# Editing a nanobody against a DUF2922 protein

The target is a DUF2922 domain-containing protein from Secundilactobacillus.

Target sequence: MKNEEKTVLQLRFKGTDDKVHTFSFPKAAAGLTTEIIADAMNAIATLGLFDRKGVTLYVSAVSGAYVKTTTQELYTV

Starting nanobody, numbered sequentially along the chain: QLQLVESGGGLVQAGGSMRLSCAASRNIDDFIIGWHRQAPGKQRELVAKIEDDDASYADSVKGRFTISRDNTKNTVYLQMNSLKVEDTAVYYCAALDLTSIKGYWGQGTQVTVSS

All structures and binding outcomes here come from computation, not from experiments.

## Mutant 1: L96F

L96F ranks about the same as the starting design, which is kept. In CDR3, leucine sits against target I44, L47 and F50. Phenylalanine also reaches target F25, but binder I101 loses target I44, so the changes may cancel.

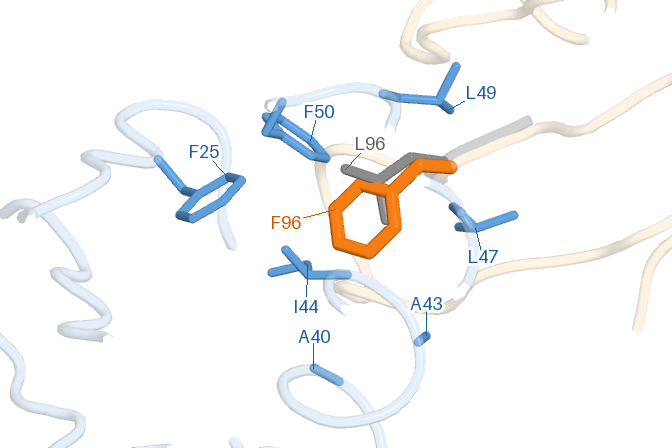
L96F near target F25, I44, L47 and F50, with the old side chain gray, the new one orange and the target blue. In every panel, a dashed line is a polar contact in that particular model; the text follows the consensus of the predictions, so the two can differ.

## Mutant 2: L98D/S100W

With L98D/S100W, predicted binding is much weaker. Binder L98 lies against target F25 and K27, while binder S100 only grazes the surface. The mutant cannot be placed reliably, so its contacts are unknown. A charge beside an aromatic ring, the added bulk, or both could be responsible.

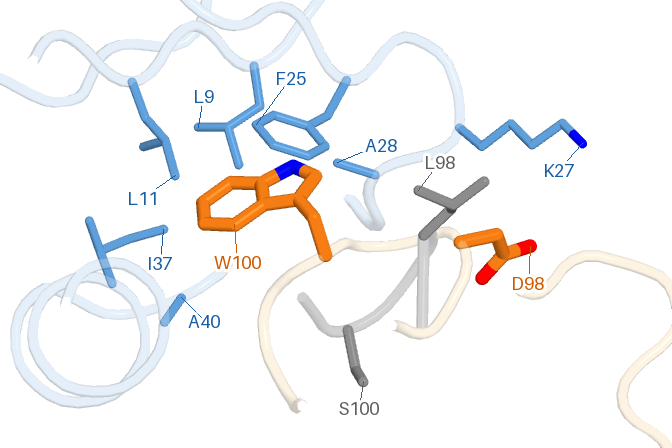
L98D/S100W laid onto the earlier design's pose, near target F25, K27 and I37.

## Mutant 3: T99I

T99I leaves the ranking essentially unchanged and is set aside. This CDR3 side chain trades contact with target K27 for A29. Its hydrogen bond to target A29 runs between backbones and survives, which may explain why threonine's hydroxyl is dispensable.

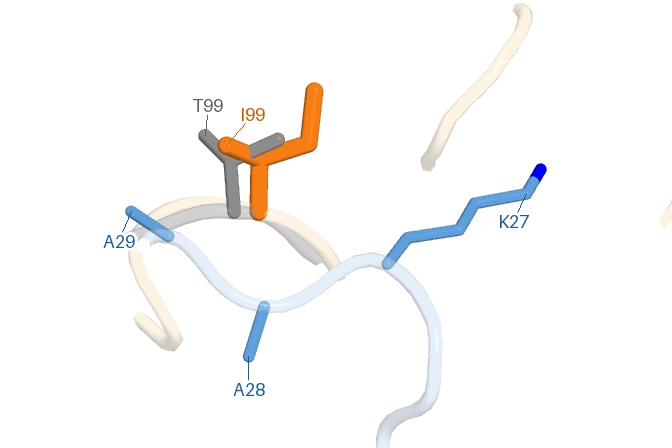
T99I beside target K27, A28 and A29.

## Mutant 4: L98Y

L98Y ranks higher and becomes the best design so far. Leucine touches target F25 and K27 and makes a backbone hydrogen bond with A28. Tyrosine gives up the latter two and lies against target F23 and F25. A broad ring probably suits these aromatic strand residues well enough to outweigh the lost bond.

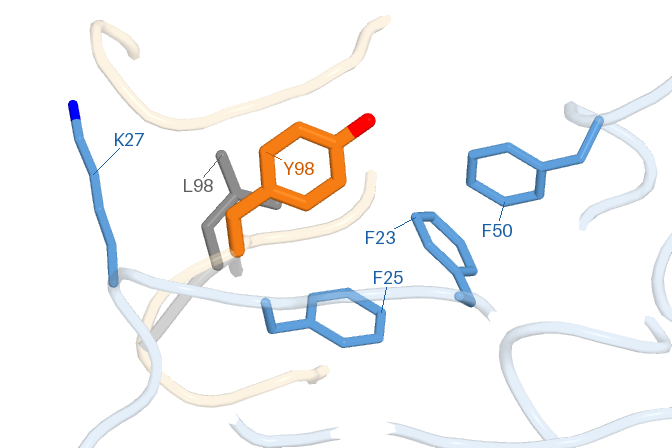
L98Y among target F23, F25, K27 and F50.

## Mutant 5: G103H

G103H is predicted to destabilize the complex greatly. The CDR3 glycine skims target helix residues A43 and L47, whereas histidine rests on A43. Binder L96 loses target L47, binder H36 loses a hydrogen bond to target G48, and binder I101 changes partners. The loop may be shifting in this design, though the contacts do not clearly explain so large a drop.

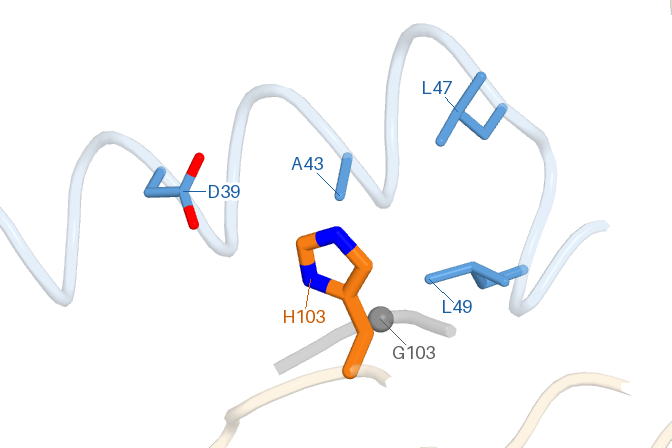
G103H near target D39, A43 and L47.

## Mutant 6: L96M

The modelled interaction gets much weaker with L96M. Like leucine, methionine touches target F23, F25, I44, L47 and F50, and only binder H36's hydrogen bond to target G48 disappears. The contacts explain little, but holding a more flexible side chain still may carry a cost.

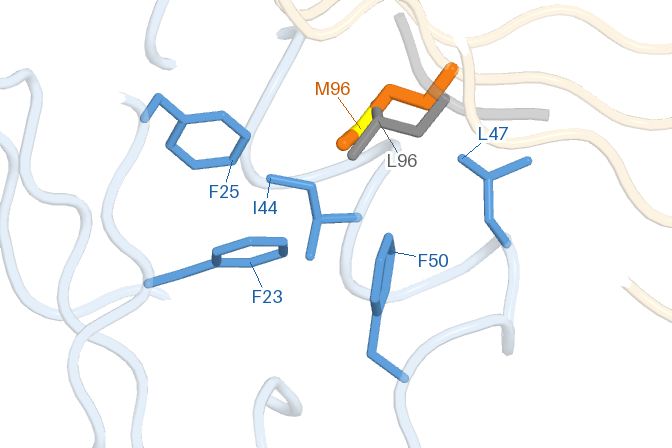
L96M among target F23, F25, I44, L47 and F50.

## Mutant 7: S56D/L96F

S56D/L96F is predicted to stabilize the complex, and both edits join L98Y in the best design so far. Position 56, in CDR2, makes no lasting contact as either residue. Binder F96 keeps leucine's partners except target F23, while binder Y98 gains target F50 and binder I32 and K49 gain target L49.

The neighbouring rings at 96 and 98 may fit well together. However, L96F alone was neutral in the starting design, and its effect here cannot be separated from that of S56D.

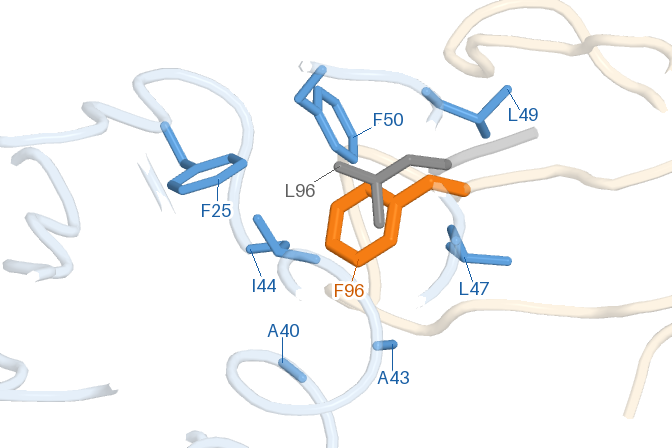
L96F near target F25, I44, L47 and F50.

## Mutant 8: K49Y/T99F/I101W

K49Y/T99F/I101W ranks far lower. Binder K49 and T99 hydrogen-bond to the backbones of target L49 and A29, respectively, and binder I101 nestles among target L9, F25, A28, L32 and A40. No dependable arrangement emerges for the mutant. Three large rings may crowd the interface, but none can be singled out.

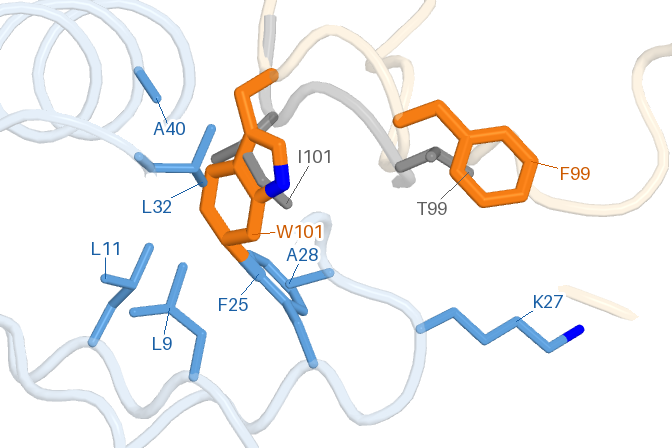
T99F/I101W near target L9, F25, K27 and L32.

## Mutant 9: I32W

Predicted binding is weaker with I32W. The CDR1 isoleucine touches target L49 and F50, while tryptophan touches L47 and L49. Binder F96 also loses target F50, and the salt bridge from binder D30 to target K27 breaks. The larger side chain seems to disturb the fit around that target loop.

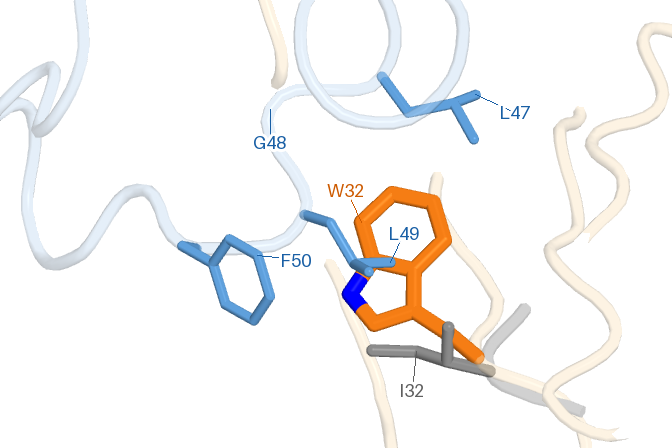
I32W beside target L47, G48, L49 and F50.

## Mutant 10: Y98Q/S100T/G103H

Y98Q/S100T/G103H makes the modelled interaction far weaker. Position 98 leaves target F25 and F50 for K27 and a backbone bond with A28. Position 100 stays peripheral, and binder H103 meets target A43, L47 and L49. Lost aromatic packing is a plausible cause, although the edits are not separated.

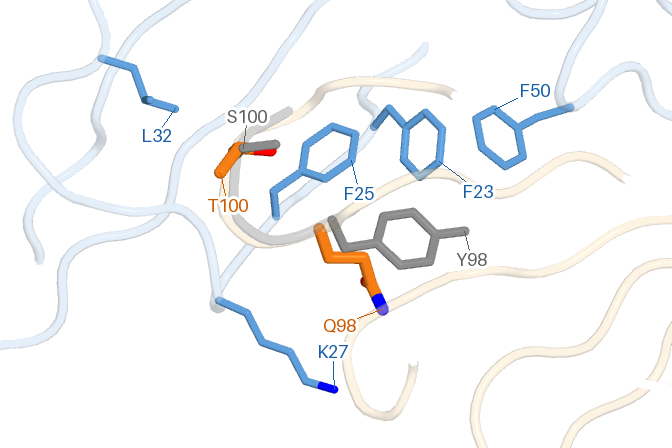
Y98Q/S100T near target F25, K27, L32 and F50.

## Mutant 11: K49I/A94V

K49I/A94V ranks lower. The CDR2 lysine lies against target L49 and hydrogen-bonds to its backbone; isoleucine has no side-chain donor and hardly reaches it. Valine at binder 94 fits more closely than alanine against target L47 and L49. That extra packing may fail to repay the lost bond, or may itself be unfavorable.

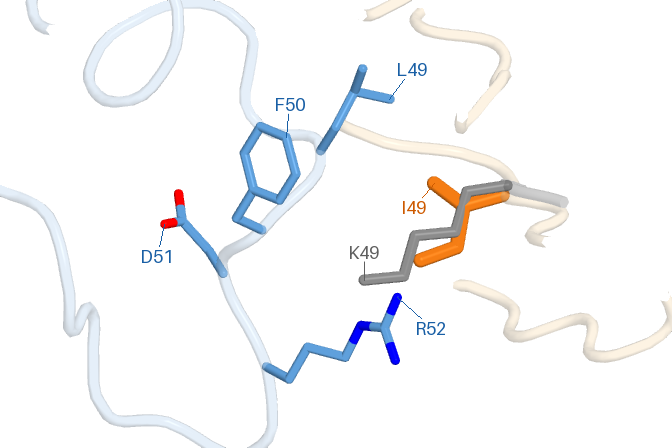
K49I beside target L49, F50, D51 and R52.

## Mutant 12: I33D/I101Y

I33D/I101Y is predicted to destabilize the complex. Binder position 33 only brushes target L49 either way. Tyrosine at 101 gives up target L9 and A40 for I36 and a hydrogen bond to the A29 backbone. Binder T99 loses its own bond there, and binder D30 loses its salt bridge. The ring may fit this hydrophobic pocket poorly, though the new aspartate could also contribute.

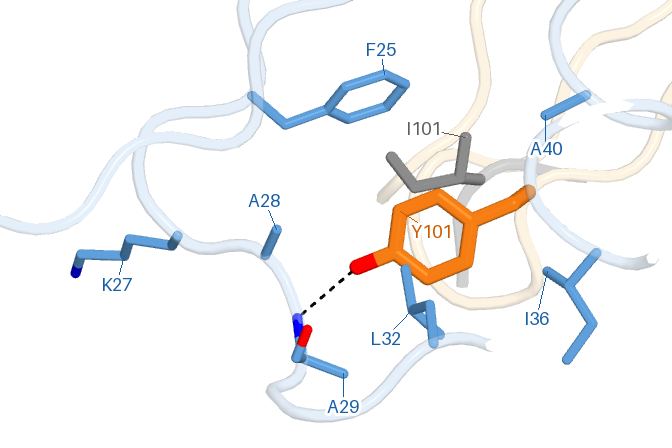
I101Y near target F25, A29, L32 and I36.

## Mutant 13: Y98F/I101W

The modelled interaction weakens with Y98F/I101W. Phenylalanine preserves tyrosine's contacts with target F25 and F50, and tryptophan keeps isoleucine's partners except target A28. Again, binder T99's backbone bond and binder D30's salt bridge disappear. This repetition suggests that bulk at 101 displaces its neighbours, but a role for tyrosine's hydroxyl remains possible.

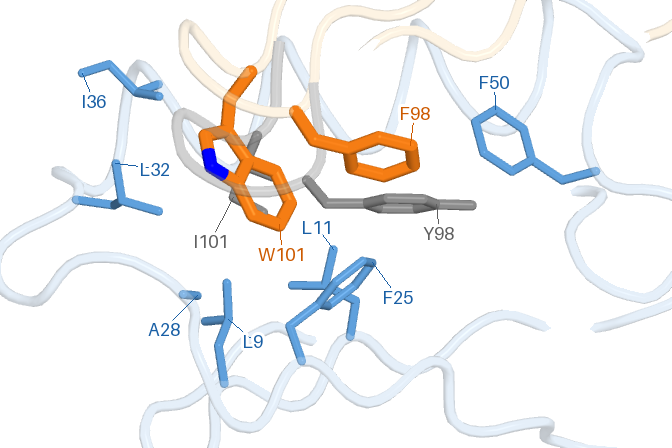
Y98F/I101W near target L9, F25, L32 and F50.

## Mutant 14: G103H

G103H leaves predicted binding about the same and is not kept. Histidine settles against target A43 and L47, which glycine only skims, while binder F96 loses target L47. The same edit was very costly in mutant 5, before S56D/L96F, so its effect depends on the surrounding sequence.

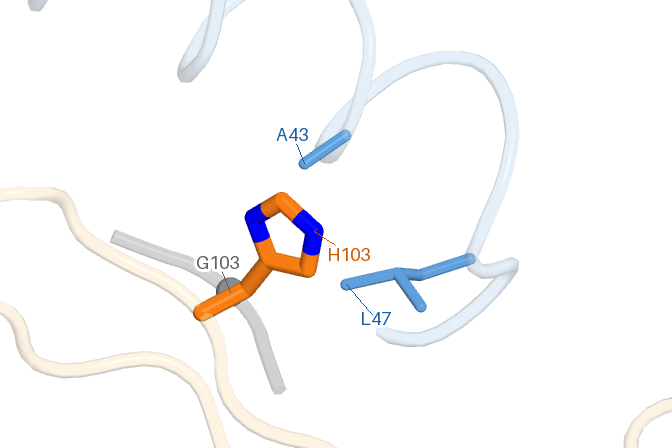
G103H beside target A43 and L47.

## Mutant 15: T99I/I101L/G103H

With T99I/I101L/G103H, predicted binding is stronger, making this the best design so far. Binder I99 retains the backbone bond to target A29, and binder L101 touches the same pocket residues as isoleucine. Binder H103 covers target A43 and L47, as binder F96 releases the latter.

Leucine's different branching may suit the pocket or help accommodate histidine. I101L is not tested alone, however, so the gain belongs to the combination.

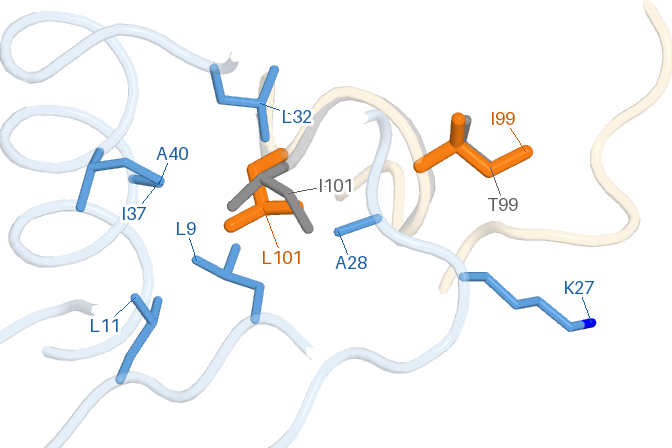
T99I/I101L near target L9, A28, L32 and A40.

## Mutant 16: F96M/I99E/L101D

F96M/I99E/L101D ranks much lower. The edits remove a ring that touches target F25, A40, I44 and F50, and add two negative charges to CDR3. The mutant's placement is too uncertain to assign contacts. Burying aspartate in leucine's hydrophobic pocket would probably be costly, though all three edits may matter.

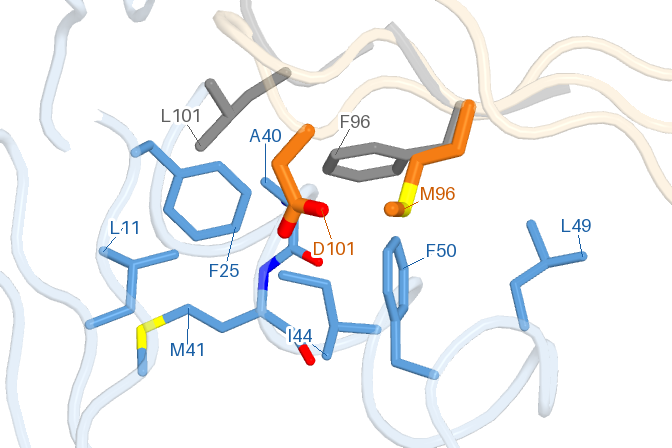
F96M/L101D laid onto the earlier design's pose, near target F25, A40, I44 and F50.

## Mutant 17: A55G/Y98Q/S100T

A55G/Y98Q/S100T is predicted to destabilize the complex severely. Binder positions 55 and 100 make little or no contact before or after. Glutamine at 98 exchanges target F25 and F50 for K27, and binder L101 loses target F25 and A28. As in mutant 10, removing the ring is the likeliest explanation.

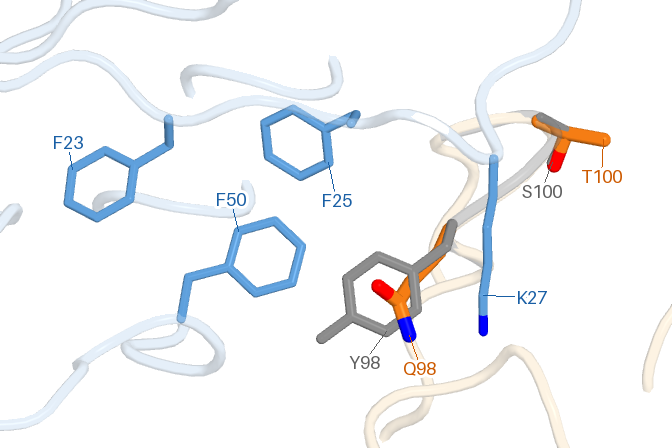
Y98Q/S100T near target F23, F25, K27 and F50.

## Mutant 18: S100D

The modelled interaction hardly changes with S100D, so serine stays. Both side chains merely graze target L32 and I36. A charge is probably tolerated here because it can remain exposed to water.

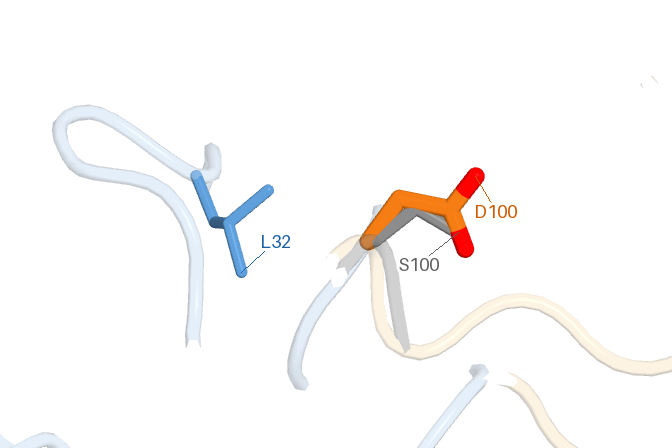
S100D beside target L32.

## Mutant 19: Y98Q/S100T/K102R

Predicted binding is far weaker with Y98Q/S100T/K102R. Glutamine again leaves target F25 and F50 for K27, with a backbone bond to A28, while binder T100 and R102 scarcely reach the target. Binder H36 and K49 lose their hydrogen bonds to target L47 and L49. Every Y98Q mutant ranks far lower, but each also carries S100T, so blaming glutamine remains an inference.

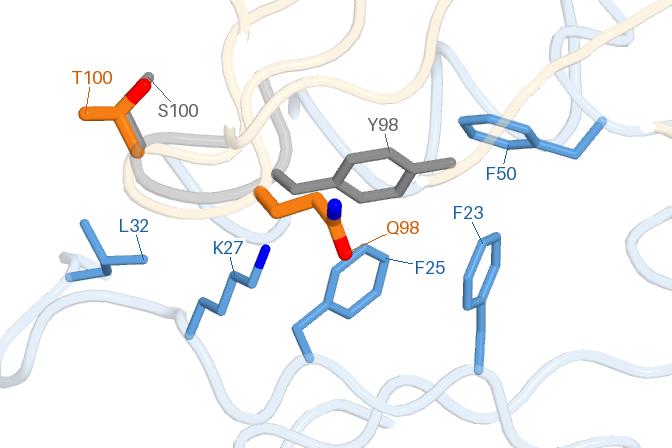
Y98Q/S100T among target F23, F25, K27, L32 and F50.

## The final design

The best design overall is mutant 15, which carries S56D/L96F/L98Y/T99I/I101L/G103H. It ranks far higher than the start, and its interface is predicted with confidence.

Final sequence: QLQLVESGGGLVQAGGSMRLSCAASRNIDDFIIGWHRQAPGKQRELVAKIEDDDADYADSVKGRFTISRDNTKNTVYLQMNSLKVEDTAVYYCAAFDYISLKHYWGQGTQVTVSS

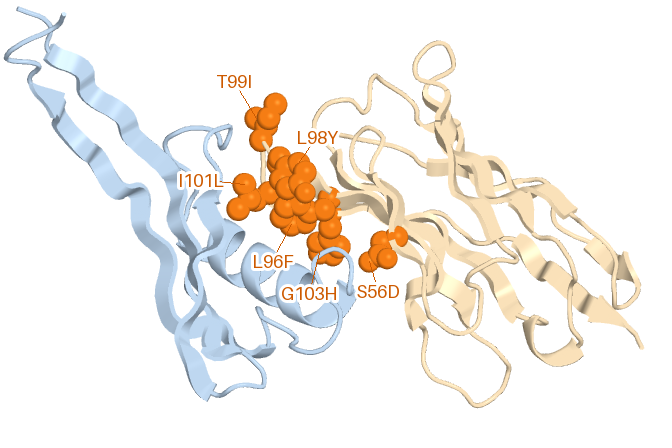
The final complex, with the target pale blue, the binder pale orange and side chains that differ from the start as orange spheres.

## What this target wants from a binder

The predictions favor a CDR3 that covers the hydrophobic surface around target F25 and F50. This means an aromatic ring at binder 98, where tyrosine gives the only gain from a single edit, with phenylalanine beside it at 96. Binder 101 suits a medium-sized aliphatic side chain, such as leucine, among target L9, F25, A28, L32 and A40. Histidine at 103 can cover target A43 and L47, but is tolerated only in designs carrying S56D/L96F.

Around this core, the favored design keeps binder I32 against target L49 and F50, and binder D30 paired with target K27. Binder H36, K49 and I99 hydrogen-bond to the target's backbone. Position 99 accepts threonine or isoleucine, and position 100 accepts serine or aspartate.

The predictions disfavor methionine at binder 96 and tryptophan at binder 32. On the less direct evidence of combined edits, they also argue against glutamine or aspartate at 98, large rings or a negative charge at 101, and replacing the lysine at 49.